Researcher: The target is an oxidoreductase of the short-chain dehydrogenase/reductase family, from leotiomyceta fungi, and the design is an 84-residue minibinder.

Target sequence: MVRRQMIAAAQGGRIVLVASISGHRVNFPQPQVAYNVSKAAVLHMRSSLAAEWTRYGIRVNSISPGYMDTPLNEGEDLEAWRQVWAERNPMRRMGSPQELTGPVVFLCSDIGGSYVNGADIVVDGGGLVF

Starting binder: MIIYIYIDPEYDLLFIILKDPDTGEQHTVIIPNKKPVTRERFKSVVAFMAKLFPEAKPPVKAELRDADDNLLDTLTAEEIKELN

Here is the predicted structure of the unmutated complex.
Amino acid sequence: MVRRQMIAAAQGGRIVLVASISGHRVNFPQPQVAYNVSKAAVLHMRSSLAAEWTRYGIRVNSISPGYMDTPLNEGEDLEAWRQVWAERNPMRRMGSPQELTGPVVFLCSDIGGSYVNGADIVVDGGGLVF
Amino acid sequence: MIIYIYIDPEYDLLFIILKDPDTGEQHTVIIPNKKPVTRERFKSVVAFMAKLFPEAKPPVKAELRDADDNLLDTLTAEEIKELN
């Protein structure tokens, strides 16, 4: 059952889960405990599937985005938080969703990523380490 | 829960999104997509996504969409239950 679905879905056995920096570290200034727990669970799921599905030739990795500047994150109520997020980031800005594409393409690549399995790429401008 | 599948032909990717419209809970999975998405593959991706997050509420529908957000195909709750 799972094997057939994986073959049909993945077309070569490459999966990228979308976690978050919230799965690695508690947020500031907004409280969001349920979201943080769910994203930590995704990080552990990545590790588990990477180990369990390698026998099917499937690589499982994740990306952990930081704060991304999207139309859905706009609004007066969010502007103060957006400013805090940018100021606390070493690069002094939020990321663009397009900046996630390179890491995803790399993780799916048979040329550049063939030995990358069970990895998480943090795409946050260094926010997590600052 | 609703499953949305977006075709990204620029990078040969599928974006598979499981979303709870009531709470805003969302999970995204990205896989390569180098061939046109047939209805058979659409069903397989939906079945895969529905099983990947067993603690999430069962999906009540699934939608396949292109990069311009045009609806290409759908599955009902009954059709999704039959995939298992």
């Amino acid at each position: 059952m799972v094997r057939r679905q994986m073959i049909a879905a993945a077309q070569g056995g490459r999966i990228v889960l979308v976690a978050s920096i919230s799965g690695h570290r508690v947020n500031f200034p907004q409280p969001q405990v349920a979201y943080n727990v769910s994203k930590a669970a995704v990080l552990h799921m990545r590790s588990s599937l990477a180990a369990e599905w390698t026998r099917y030739g499937i690589r499982v990795n994740s990306i952990s985005p930081g704060y991304m500047d999207t139309p859905l994150n706009e609004g007066e109520d969010l502007e103060a938080w957006r400013q805090v997020w940018a100021e606390r980031n070493p690069m002094r800005r939020m990321g663009s969703p397009q900046e996630l594409t390179g890491p995803v393409v790399f993780l799916c690549s048979d040329i550049g990523g063939s030995y990358v399995n069970g990895a998480d790429i943090v795409v946050d401008g260094g926010g997590l380490v600052f | 829960m609703i499953i949305y599948i977006y075709i990204d032909p620029e990078y040969d990717l599928l974006f598979i999104i499981l979303k709870d419209p009531d709470t805003g809970e969302q999970h995204t999975v990205i896989i390569p997509n180098k061939k046109p998405v047939t209805r058979e593959r659409f069903k397989s991706v939906v079945a895969f996504m529905a099983k990947l997050f067993p603690e999430a509420k069962p999906p009540v529908k699934a939608e396949l969409r292109d990069a311009d957000d045009n609806l290409l195909d759908t599955l009902t709750a009954e059709e999704i239950k039959e995939l298992n």

Where do they meet?

Modeller: The binder's third strand pairs with target strand R14 to V18, while its first helix and nearby loops cover a largely hydrophobic surface around it. All structures and outcomes here are computed predictions, unverified by measurement. Each trial is compared with the baseline, the best design so far.

Researcher: The first trial makes Y11L, I30V and F48Q in the binder. Y11 rests against target T101 and V105, I30 pairs with V16 and contacts V18 and V104, and F48 nestles among M6, A9, I15 and W53.

Modeller: It comes out far behind in the prediction, with no reliable bound arrangement. Shrinking two side chains and making a third polar probably strips away hydrophobic contact, though their individual effects are unknown.

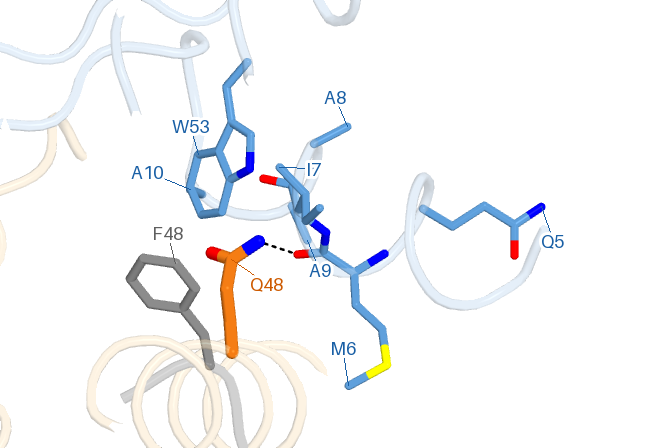
F48Q near target M6, A9 and W53, with the old side chain gray, the new orange and target residues blue. In every panel, a dashed line is a polar contact in that particular model; a bond that most other predictions lack is treated as absent in the text.

Researcher: What about K34R and L52V? Loop residue K34 grazes target Q11, and helix residue L52 leans on M45.

Modeller: This is a much poorer predicted binder, and it shifts position. R34 gains a backbone hydrogen bond with Q11, but V52 only skims M45 and L49. Valine may be too short here, and it suits helices less well.

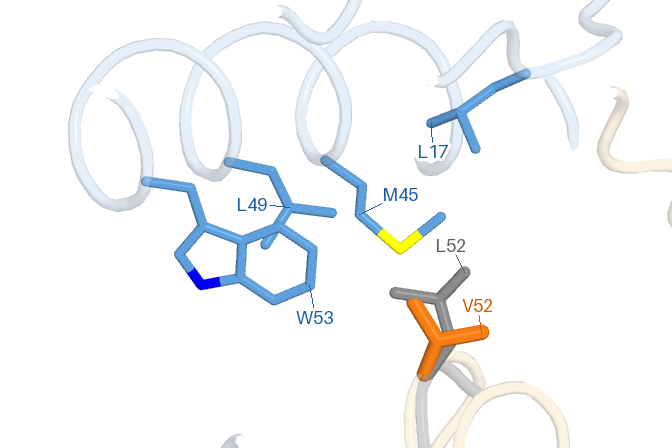
L52V near target M45, L49 and W53.

Researcher: And V29I, P32A and A50K? On the strand, V29 contacts target L17, and P32 contacts R14 and C108. A50 has no steady partner.

Modeller: Together they are expected to hurt. I29 keeps L17 and K50 finds no partner. A32 gains a backbone hydrogen bond to R14 but loses C108, while the I30–V18 and L52–M45 contacts disappear. Lost packing may outweigh the new bond.

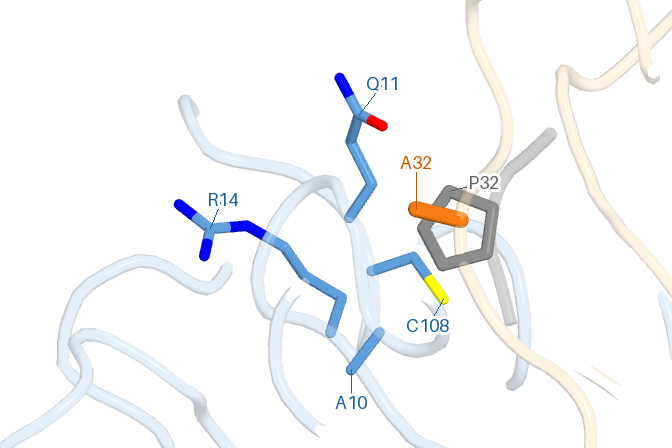
P32A near target R14 and C108.

Researcher: Take K34T, K35N and F53L. Both lysines brush target Q11, and loop residue F53 lies against M45.

Modeller: The design is predicted to bind far more weakly. T34 hydrogen-bonds to Q11 and N35 stays marginal, but L53 and L52 both lose M45, and P32 loses C108. Uncovering M45 is a plausible cause.

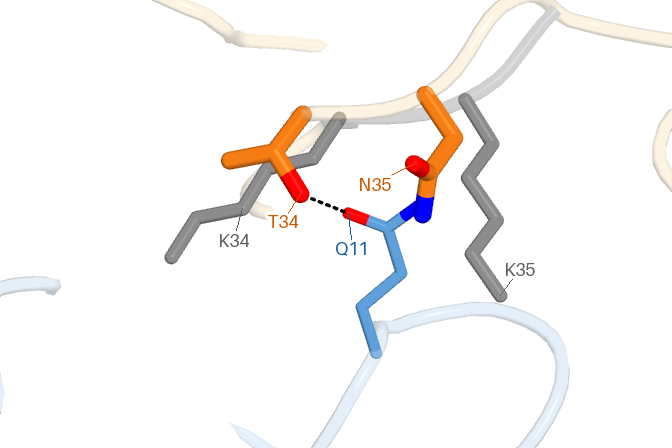
K34T and K35N beside target Q11.

Researcher: How do R41K and N84D fare? Helix residue R41 hydrogen-bonds to target Q11 and the backbone of A9, while terminal N84 grazes M1.

Modeller: They come out level in the prediction. K41 only brushes Q11, D84 brushes Q5, and P32 loses C108. Arginine's hydrogen bonds therefore seem dispensable.

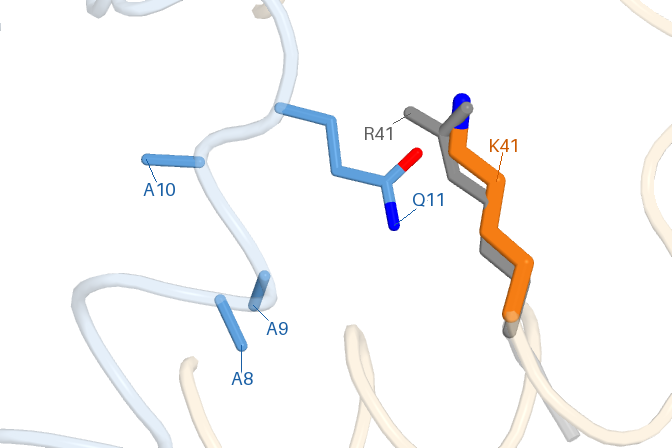
R41K near target A9 and Q11.

Researcher: Consider H27Q and K51D. Strand residue H27 skims target S38 and V42, and helix residue K51 skims Q5.

Modeller: The pair is predicted to improve binding and becomes the baseline. Q27 hydrogen-bonds to K39, while D51 contacts M6 and forms a salt bridge with R3. Both probably complement these positively charged target residues, so neither takes sole credit.

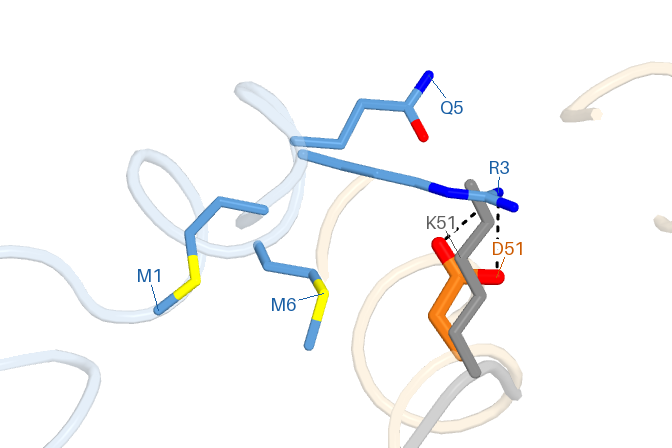
K51D near target R3, Q5 and M6.

Researcher: What of Q27R and I30L? Q27 bonds to target K39, and I30 pairs with V16 while contacting V18 and V104.

Modeller: They are predicted to impair binding severely, leaving no dependable placement. Arginine may repel K39, and leucine, lacking isoleucine's branch near the backbone, may suit the strand less well.

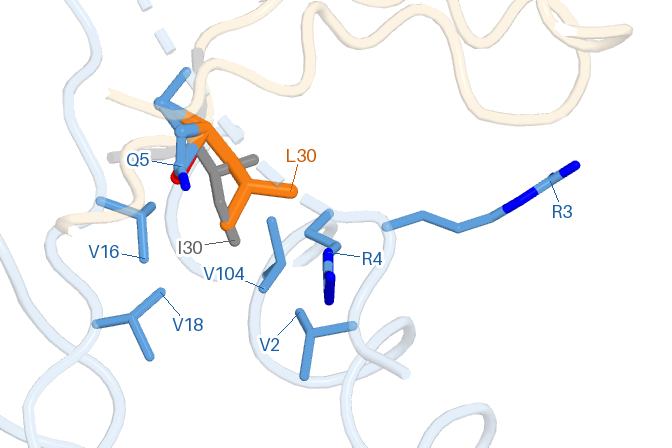
I30L near target V16, V18 and V104.

Researcher: Then Q26E, S44N and A47S? The old residues make glancing contact with target K39, A9 and Q5, respectively.

Modeller: Predicted binding is about the same. E26 and S47 remain peripheral, N44 skims Q5, A8 and A9, and D51 loses some packing against R3. No firm contact is added.

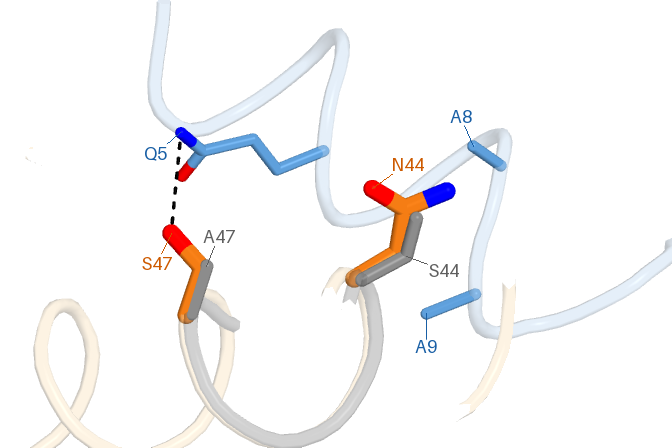
S44N and A47S near target Q5, A8 and A9.

Researcher: What happens with R41V, A47L and F53M? R41 bonds to target A9 and Q11, A47 grazes Q5, and F53 covers M45.

Modeller: The result is a poorer predicted binder. V41 loses its partners, L47 merely brushes R3, M53 hardly reaches M45, and F48 loses M6 and A9. Since R41's bonds seemed dispensable earlier, weakened hydrophobic packing is the likelier explanation.

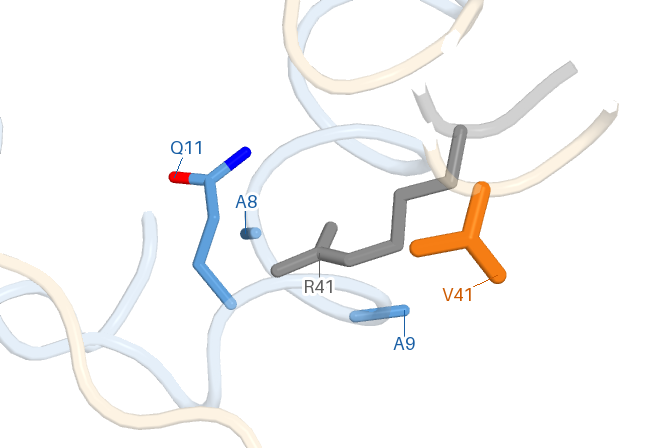
R41V near target A8, A9 and Q11.

Researcher: How about T28E, P32G and S44N? T28 pairs with and rests against target V18, P32 contacts R14 and C108, and S44 grazes A9.

Modeller: This comes out ahead in the prediction and is carried forward. E28 keeps the V18 contacts. G32 gives up proline's packing but hydrogen-bonds to R14's backbone, probably extending the strand pairing with an NH that proline lacks. N44 settles against A9, L13 reaches C108, and Q27 trades K39 for V18's backbone. No mutation is isolated, and S44N also appeared in a neutral trial.

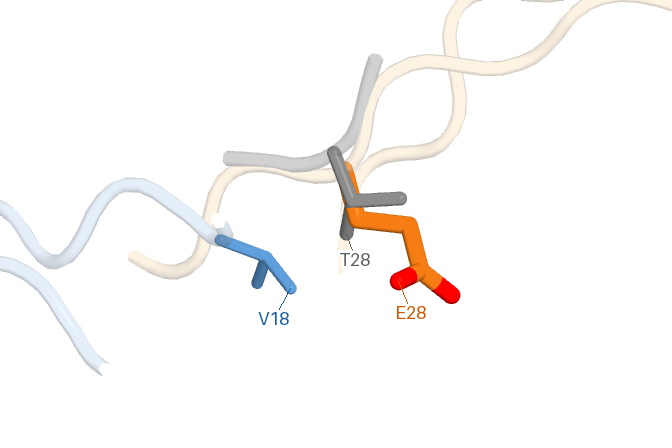
T28E beside target V18.

Researcher: And F42M with A47S? Neither helix position now touches the target steadily.

Modeller: Little changes in the prediction. M42 stays clear and S47 skims R3 and Q5. L52 regains M45 while Q27 loses its V18 bond, changes that may offset each other.

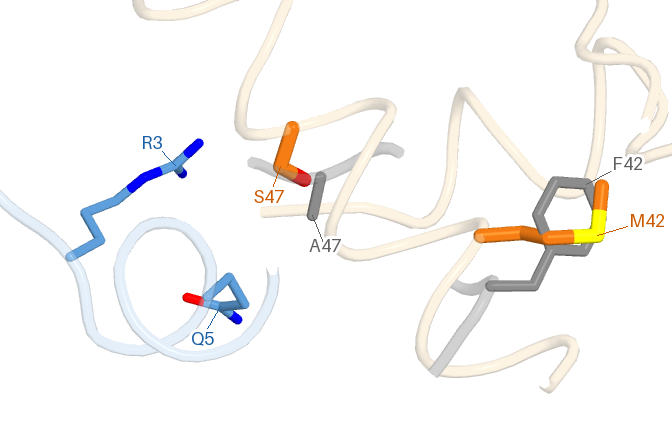
A47S and F42M, with target R3 and Q5.

Researcher: What about P58E and D69N, in loops without steady target contact?

Modeller: They are expected neither to help nor to hurt. Both remain off the interface, which probably explains it, although Q27's bond to V18 is lost.

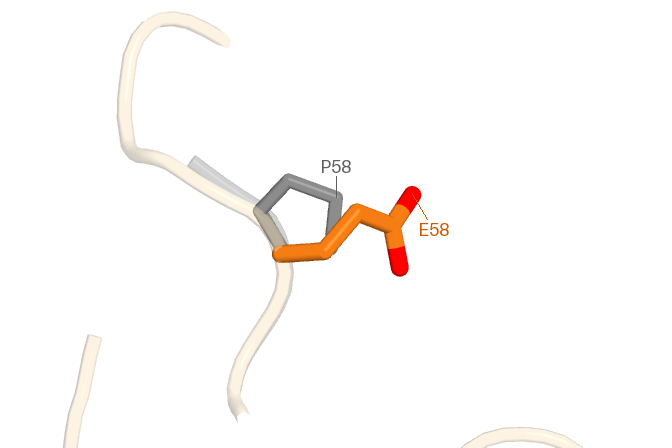
P58E, with no target residue close enough to draw.

Researcher: Take V29I and G32A. V29 contacts target L17, and G32 pairs with R14.

Modeller: Predicted binding holds steady. I29 keeps L17, and A32 keeps the backbone bond while adding contact with R14 and C108. The Q27–K39 and L52–M45 contacts appear too, without evident benefit. The earlier setback with I29 and A32 may thus reflect A50K or the different baseline.

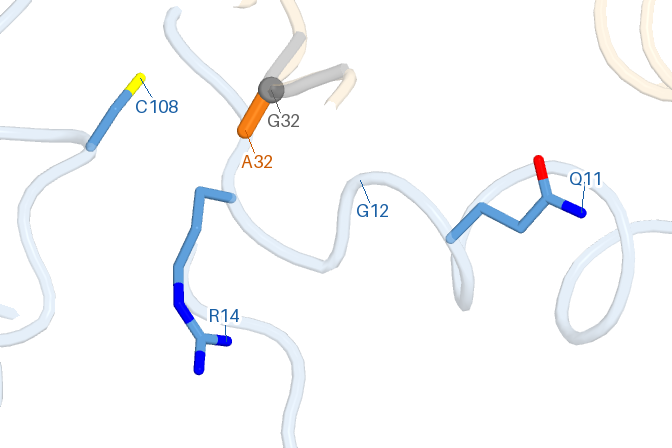
G32A near target R14 and C108.

Researcher: How do P9E, K35R and A47S compare? Only K35 touches the target, lightly, at Q11.

Modeller: The prediction is essentially a tie. R35 still grazes Q11, and the others find no partner. N44 loses A9 and F48 loses M6 and A9, so those losses alone need not hurt.

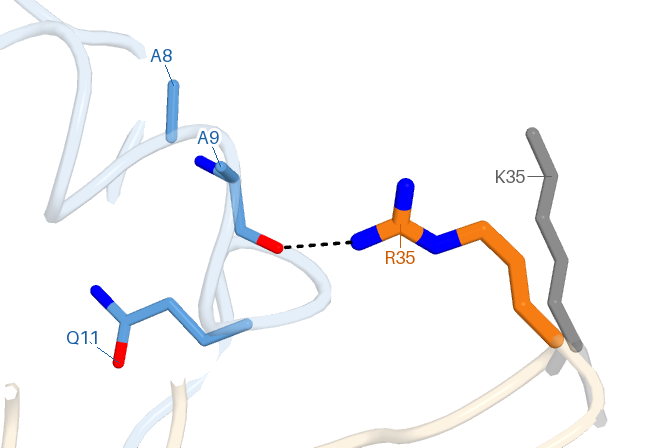
K35R near target A8, A9 and Q11.

Researcher: And I30L with K34Y? I30 pairs with target V16 and contacts V104, while K34 brushes D110.

Modeller: They fall far behind in the prediction. L30 keeps those contacts and Y34 meets Q11, but the binder shifts: N44 moves from A9 to I7, L52 gains L49, and F48 loses M6 and A9. Either mutation could be responsible, since every trial altering position 30 or 34 fares much worse.

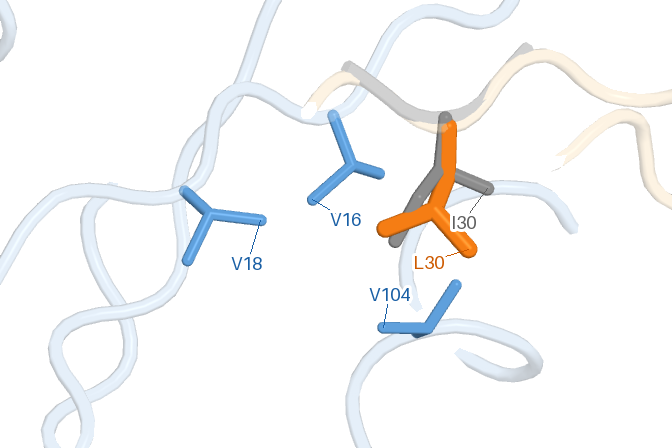
I30L beside target V16, V18 and V104.

Researcher: What of F15H, A50M and T76K? None of these positions has a steady target contact.

Modeller: The design is predicted to bind more tightly and becomes the baseline. The new residues also stay off the target. Q27 switches from V18 to K39 and L52 regains M45, but similar contacts appeared in neutral trials, so they don't explain the gain.

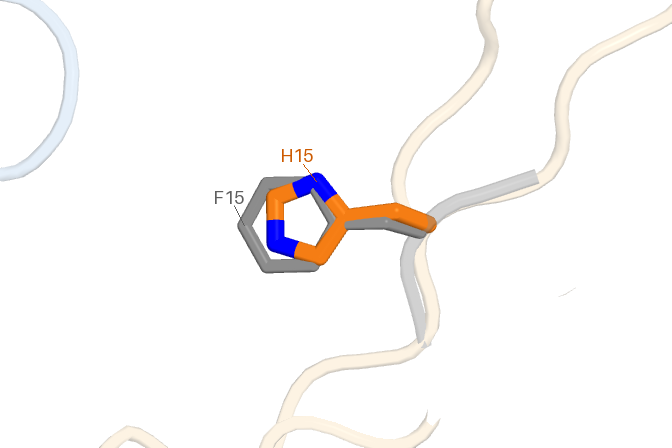
F15H, with no target residue close enough to draw.

Researcher: Which design is best overall?

Modeller: That one, a far better predicted binder than the start, with a confidently modelled interface. It carries F15H, H27Q, T28E, P32G, S44N, A50M, K51D and T76K.

Final binder: MIIYIYIDPEYDLLHIILKDPDTGEQQEVIIGNKKPVTRERFKNVVAFMMDLFPEAKPPVKAELRDADDNLLDTLKAEEIKELN

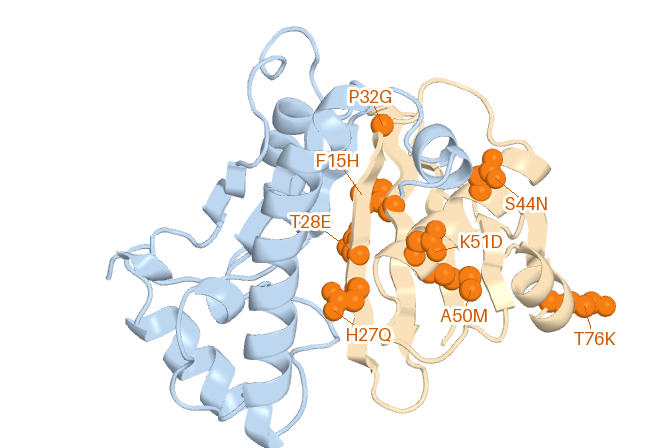
The final complex, target pale blue and binder pale orange, with side chains that differ from the start as orange spheres.

Researcher: So what does this target want from a binder?

Modeller: The predictions favor a strand paired with target R14, V16 and V18, with isoleucine at binder position 30, hydrophobic residues at 29 and 31, and glycine or alanine at 32. They favor large hydrophobic side chains around it: F48 among target M6, A9, I15 and W53, L52 and F53 over M45, and Y11 and L13 against T101, V104, V105 and C108. At the rim, they favor binder Q27 near target K39 and acidic D51 near R3.

They argue against shrinking the hydrophobic anchors or making them polar, replacing binder I30, K34 or F53, and putting a positive charge at 27, though each warning rests on combined mutations. Extra hydrogen bonds to target Q11 do not appear to make up for lost packing.